NlpE is a copper resistance protein from Capnocytophaga, and the sequence used here may represent a single domain of it.

Target sequence: MKKILLASVALVLASCGDKAPYEGTYEGTFPCADCDGINVNLTIGKDTYTSEEVMNELTDEDNGKVSYDAQNKVLTLTSEKENGKIQQYQVKEDGSIVFLDEGKEITGTLASYYILKKK

Its binding site combined a nonpolar patch (P31, C32, A33, F99, L110, Y113, Y114) with acidic residues on the neighboring loops and strands (D34, E53, D60, E82, D101, E102). A 91-residue helical minibinder faced this surface with its first, third and fourth helices.

Starting binder: NEEIRALFEELFEKFPEYRKKYREAMRILFSKAANASEKEAYKLAQQVISNFKEEIREEGKDSEDFRLLLLALSQQFRRKFRQFLKRRKAA

The predicted pose of the binder on its target:
């Protein structure tokens, strides 16, 4: 085995290893009508995501596929655990992501609670 | 989260029929899902939430506060349903 081949593979991986602008770990707290909130920790990779959500001290985990519409800067997360349930987020200029309810940004008094900030 | 709790209390006072409809939707879902496969249970949950939202929208409640109530109820409902399925599997 040649060390040159390992170096070539490393260069290819380095090229493919550039982070997309949306990659990172995000956190926030979604509103809850009968609890103190839904604490969200969302880690978005290039093609997959993982999440942890805490509600009433109970942790739920999820994972799935990531799709990114670069023109509109919209992330689509497709859950492997919830029968392909989709969540969408708008990527903002400051690096935060904003939850989209049926493709629409949330406005009004609670809008700030649907912003997930990048760690 | 007193601000969030106060908003929801105000919305349920304005729309008391939605608290009853929400409870009934949850009761129906959990009853039908008690013996369903996990895949069927998630399909039922999606159906129940969608029907609940559609029925309420058809009643002419086209305010942002109302949309926020539906969103919050839908999200917490989904998490409670996942917890129910976990307990069902553990039993």
């Amino acid at each position: 085995m040649k060390k040159i081949l390992l170096a070539s593979v490393a260069l290819v991986l380095a090229s493919c290893g550039d982070k997309a602008p949306y990659e990172g770990t995000y956190e926030g707290t979604f509103p809850c009508a009968d609890c103190d909130g839904i604490n969200v920790n969302l880690t978005i990779g290039k093609d997959t995501y993982t999440s942890e959500e805490v509600m009433n001290e109970l942790t739920d985990e999820d994972n799935g596929k990531v799709s990114y519409d670069a023109q509109n800067k919209v992330l689509t997360l497709t859950s492997e655990k919830e029968n392909g349930k989709i969540q969408q987020y708008q990527v903002k200029e400051d690096g935060s992501i904003v939850f989209l309810d049926e493709g629409k940004e949330i406005t009004g008094t609670l809008a700030s609670y649907y912003i997930l900030k990048k760690k | 989260n007193e601000e969030i709790r106060a908003l929801f209390e105000e919305l349920f006072e304005k729309f008391p029929e939605y608290r009853k409809k929400y409870r009934e939707a949850m009761r129906i879902l959990f009853s039908k899902a008690a013996n369903a496969s996990e895949k069927e249970a998630y399909k039922l949950a999606q159906q129940v939430i969608s029907n609940f939202k559609e029925e309420i929208r058809e009643e002419g409640k086209d305010s942002e506060d109302f949309r926020l109530l539906l969103l919050a109820l839908s999200q917490q409902f989904r998490r409670k349903f996942r917890q129910f399925l976990k307990r069902r599997k553990a039993a």

All structures and binding outcomes described here were computed, not measured. Each mutant was made from the best design so far and compared with it.

The first mutant, R79K, altered a fourth-helix arginine that lay against target I38 and M55 and formed a salt bridge with E53. The predicted verdict was a loss. The complex could not be modelled reliably, but lysine's failure to substitute suggested that the arginine supplied more than charge, perhaps through its reach and broad guanidinium group.

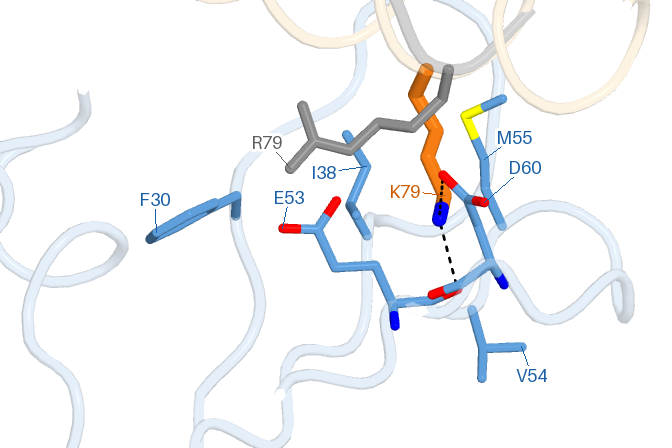
R79K near target I38, E53 and M55, with the old side chain in gray, the new one in orange and target residues in blue. Dashes in these pictures mark polar contacts in a single prediction; the text counts only contacts that most of the models share.

One turn along, Q83K replaced a glutamine resting on target L58. Introducing it sharply decreased predicted affinity and left the binding geometry uncertain. A long, charged side chain may have been a poor neighbor for that leucine.

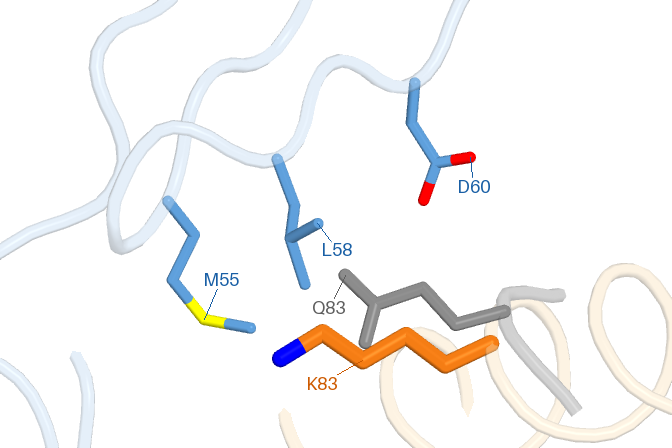
Q83K near target M55, L58 and D60.

Q76R and R79A were tested together. Binder Q76 had touched target C32 and hydrogen-bonded to D34 and the A33 backbone, while R79 had met I38, M55 and E53. Modelling indicated a greatly weakened interface, with no dependable arrangement of the chains. The cost could not be divided between the two mutations.

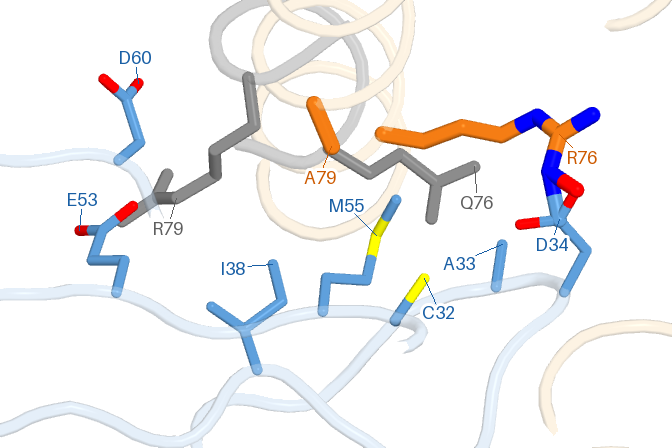
Q76R and R79A near target A33, D34, E53 and M55.

E3Q neutralized a first-helix glutamate that only grazed target Y113. With it in place, predicted affinity held. The glutamine made equally little contact, so the charge seemed unimportant here. E3 was retained.

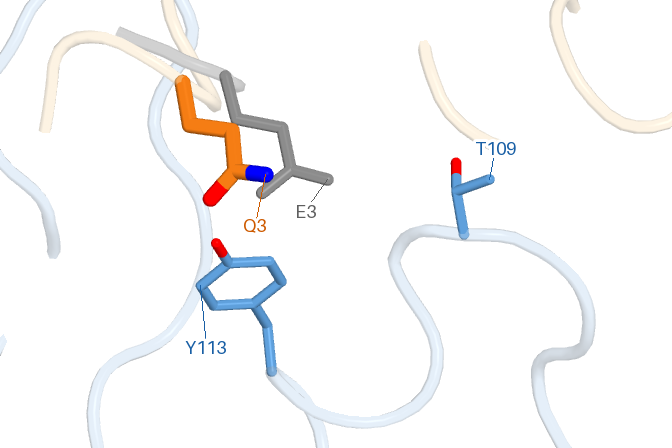
E3Q near target T109 and Y113.

E64D shortened a fourth-helix side chain that leaned on target T107 and hydrogen-bonded to it. It neither helped nor hurt computed binding and was set aside. Aspartate gave up the packing but kept the hydrogen bond, which apparently sufficed.

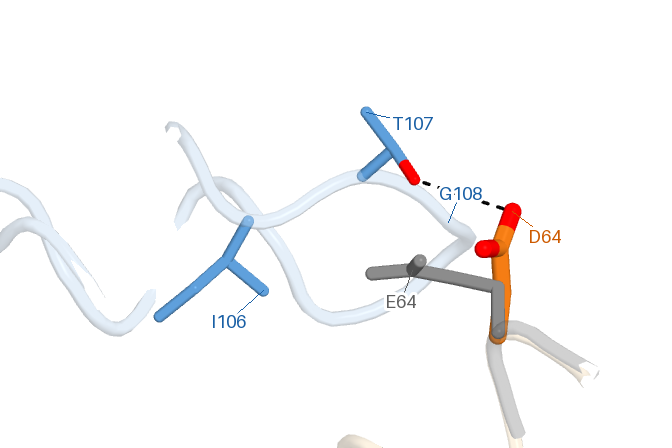
E64D near target I106, T107 and G108.

The next mutant paired L73A, at a leucine brushing target A33, with Q76R, at the glutamine bonded to A33 and D34. Relative to the best design so far, the predicted association was much weaker, and no reliable complex emerged. Both double mutants shared Q76R, making a bulky arginine against this loop the likely culprit, although it was never tested alone.

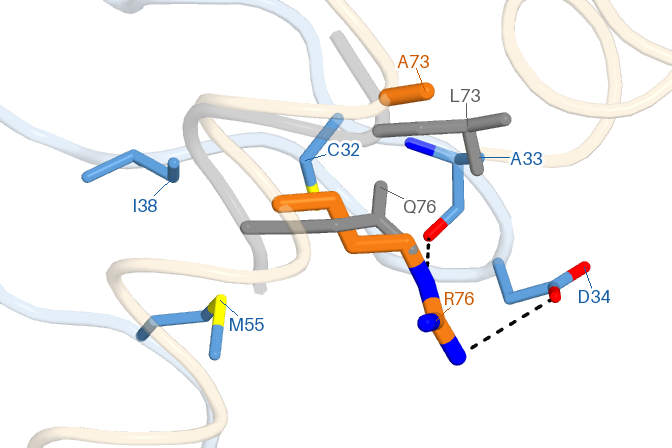
L73A and Q76R near target C32, A33 and D34.

F12K changed a first-helix phenylalanine that had no persistent contact with the target. The predicted verdict was a large gain, and the mutation was carried forward. The lysine lay against target A33, hydrogen-bonded to its backbone and formed a salt bridge with D34, while binder K80 lost its own bridge to D34. A flexible cation probably suited the carbonyl and carboxylate of this loop as an aromatic ring could not.

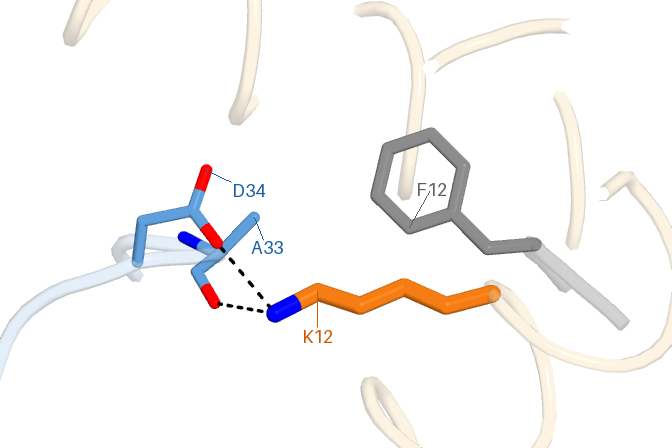
F12K near target A33 and D34.

K21I altered a second-helix lysine away from the interface. Introducing it left predicted affinity essentially unchanged. The isoleucine did not engage the target either, and it was not adopted.

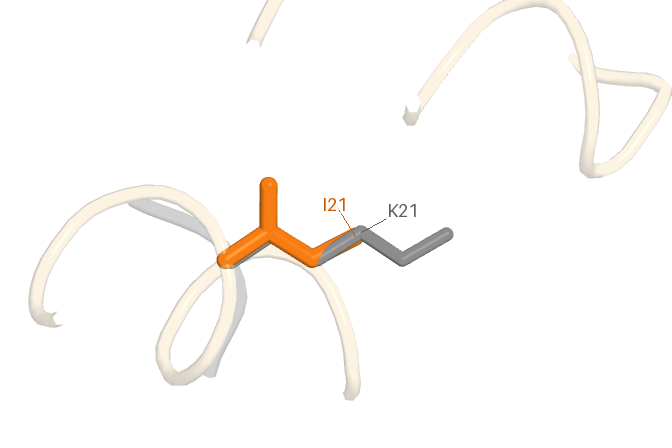
K21I, with no target residue close enough to be shown.

Q46E placed a negative charge on the third helix, where glutamine had skimmed target E82, N83 and K85. Modelling indicated a stronger interface, and this became the best design so far. The glutamate settled against target K85, and binder I4 gained contacts with P31 and L110. Attraction to the lysine was a plausible contributor, though no salt bridge was evident.

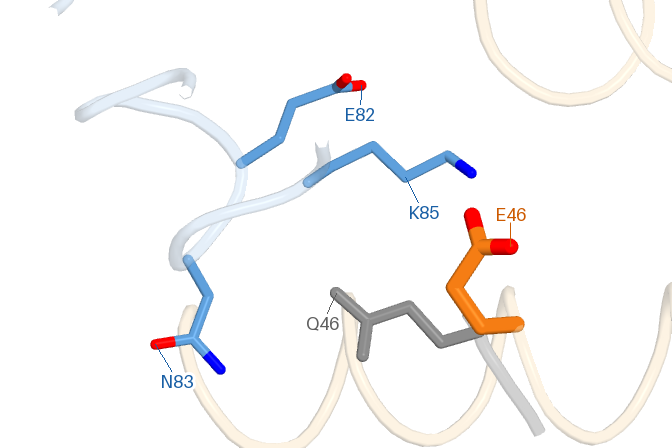
Q46E near target E82, N83 and K85.

K14R exchanged one cation for another at a first-helix position with no lasting target contact. Predicted affinity held steady. The arginine likewise found no partner, and the lysine stayed.

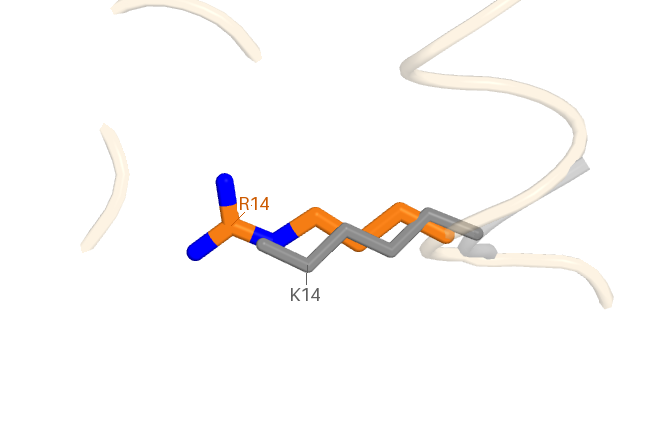
K14R, with no target residue within drawing distance.

I4P changed a first-helix isoleucine nestled against target P31, L110 and Y113. It hurt computed binding and was dropped. Proline kept L110 and Y113 but lost P31, and the bridge from binder K12 to target D34 disappeared. The helix may have sat less well against the target in this design.

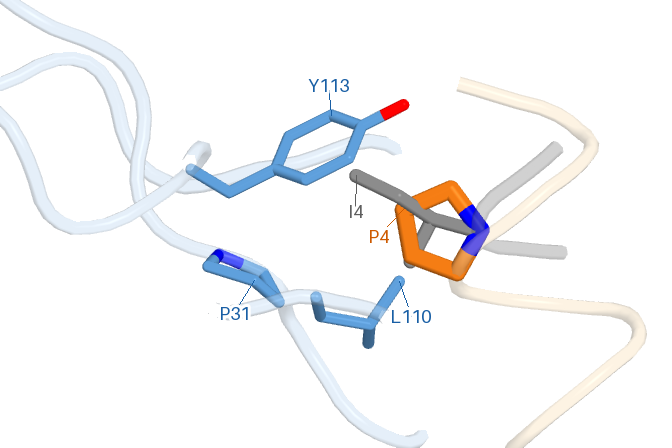
I4P near target P31, L110 and Y113.

K86R replaced a fourth-helix lysine that paired with target D60 and hydrogen-bonded to the T59 backbone. It did not appreciably alter the predicted association and was not kept. Arginine preserved the salt bridge and bonded to the E61 backbone instead, but also approached the positive K81. Either cation seemed adequate.

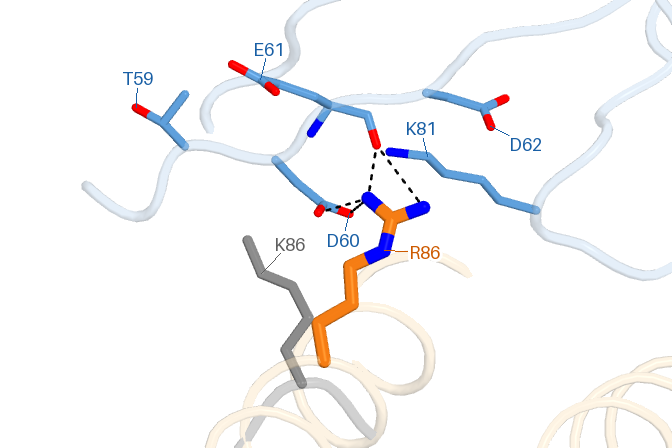
K86R near target T59, D60, E61 and K81.

K53R and L68E were introduced together. Binder K53, on the third helix, had bridged to target E102, and L68, on the fourth, had rested on G108 and L110. The predicted verdict was a gain, and both were carried forward. The arginine engaged both D101 and E102. The glutamate kept the leucine's contacts, added I106 and accepted backbone hydrogen bonds from G108 and L110, as suits a carboxylate facing a loop's free amides. The third helix also gained backbone bonds to target N83, while binder K12 lost its hold on A33. Neither mutation could be credited separately.

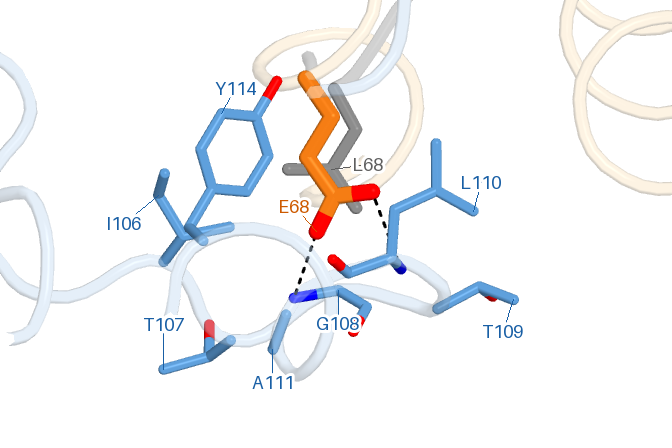
L68E near target I106, G108, T109 and L110.

Q75F put an aromatic ring on the fourth helix, where glutamine had lightly touched target F30, P31 and I38. Introducing it decreased predicted affinity, and it was discarded. The ring did meet target F30 and F99, but binder Y42 and K43 lost their contacts with N83. Its bulk may have shifted the binder, so that a local gain cost contacts elsewhere.

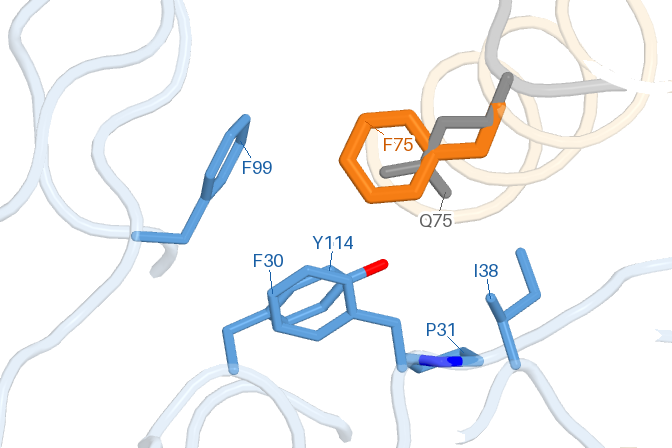
Q75F near target F30, P31, I38 and F99.

K43A trimmed a third-helix residue whose backbone hydrogen-bonded to that of target N83. Modelling indicated an interface of about the same strength, and K43 remained. Alanine made the same bond, consistent with an interaction that needed no particular side chain.

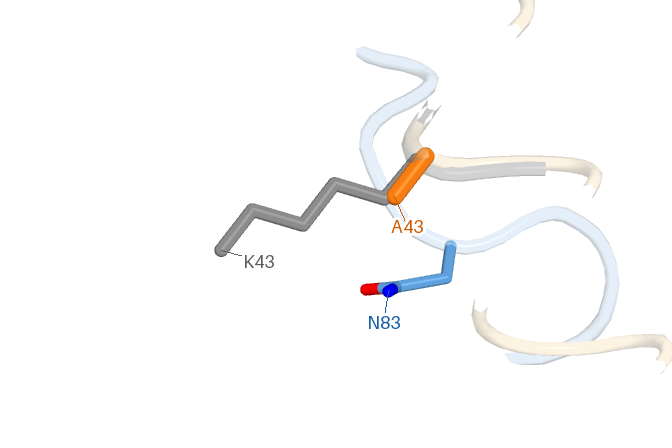
K43A near target N83.

I4P was then tried in the design carrying K53R and L68E, where the isoleucine still touched target P31, L110 and Y113. This time predicted affinity held. Proline kept all three partners, and binder N1 and E3 added contacts nearby. Its effect therefore seemed to depend on the surrounding design; with no advantage, it was not adopted.

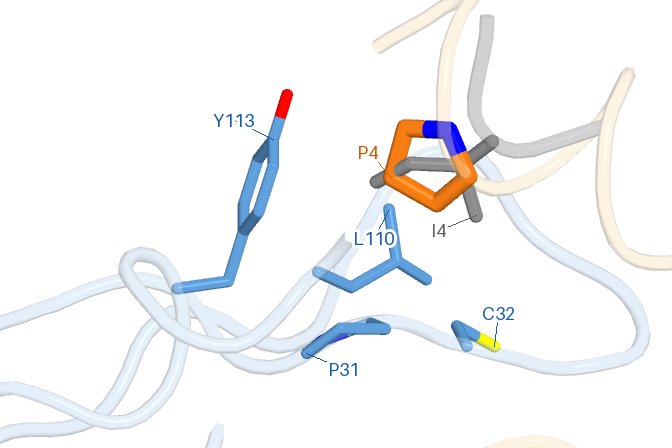
I4P near target P31, C32, L110 and Y113.

Q83N shortened the binder glutamine that by now only brushed target L58. It neither helped nor hurt computed binding and was not retained. Asparagine made no sustained contact, hinting that the earlier penalty for lysine came from its charge or length more than from a lost interaction, though the background differed.

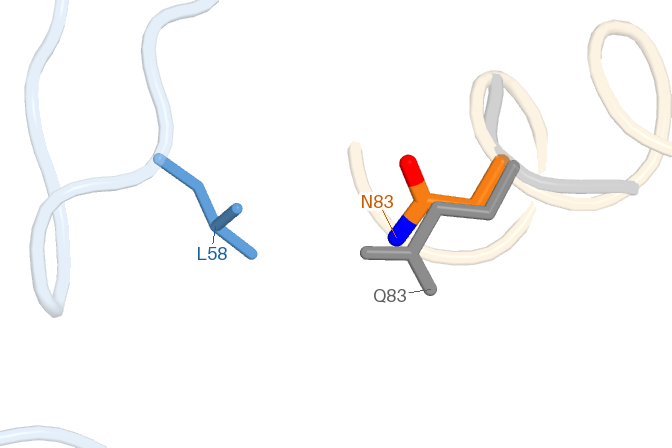
Q83N near target L58.

F8L reduced a first-helix phenylalanine that covered target P31, C32, A33 and L110. Relative to the best design so far, the predicted association was far weaker. Leucine touched the same four residues, although binder I4 lost L110 and N1 lost its bond to Y113. These changes hardly explained so large a fall; the broad ring probably filled the surface more completely.

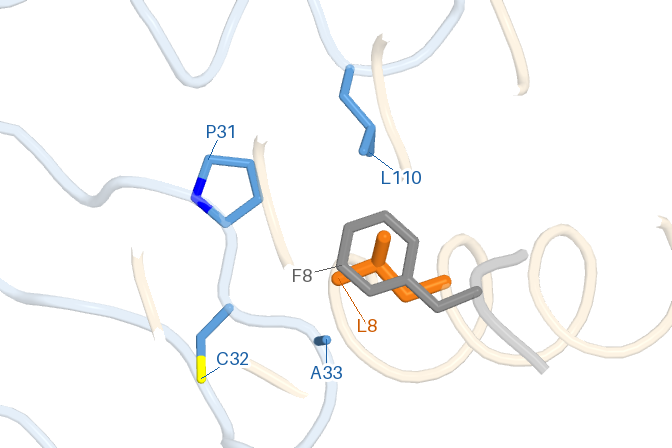
F8L near target P31, C32, A33 and L110.

The best design overall carried F12K, Q46E, K53R and L68E. It was predicted to bind far better than the starting binder, with a confidently modelled interface.

Final binder: NEEIRALFEELKEKFPEYRKKYREAMRILFSKAANASEKEAYKLAEQVISNFREEIREEGKDSEDFRELLLALSQQFRRKFRQFLKRRKAA

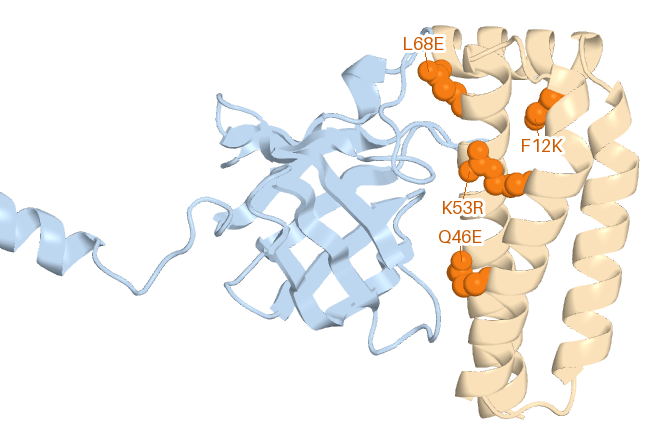
The final complex, with the target in pale blue, the binder in pale orange and side chains that differ from the start as orange spheres.

The predictions favored a nonpolar anchor surrounded by well-placed charges. Binder F8, where leucine was no substitute for the ring, joined I4, L7 and L71 on the patch formed by target P31, F99, L110, Y113 and Y114. Cations faced the acidic rim: binder R53, R57 and R67 at target D101 and E102, R79 at D34, and R82 and K86 at D60. Position 79 preferred arginine, whereas 86 accepted either cation. Lysine was strongly favored over phenylalanine at 12, although its direct contacts did not persist in the final model. Glutamate suited position 46, beside target K85, and, in combination with R53, position 68, beside the backbone of G108 and L110.

The predictions argued against leucine at binder position 8, phenylalanine at 75, lysine at 79 or 83, and probably arginine in place of Q76. Proline at 4 was at best tolerated.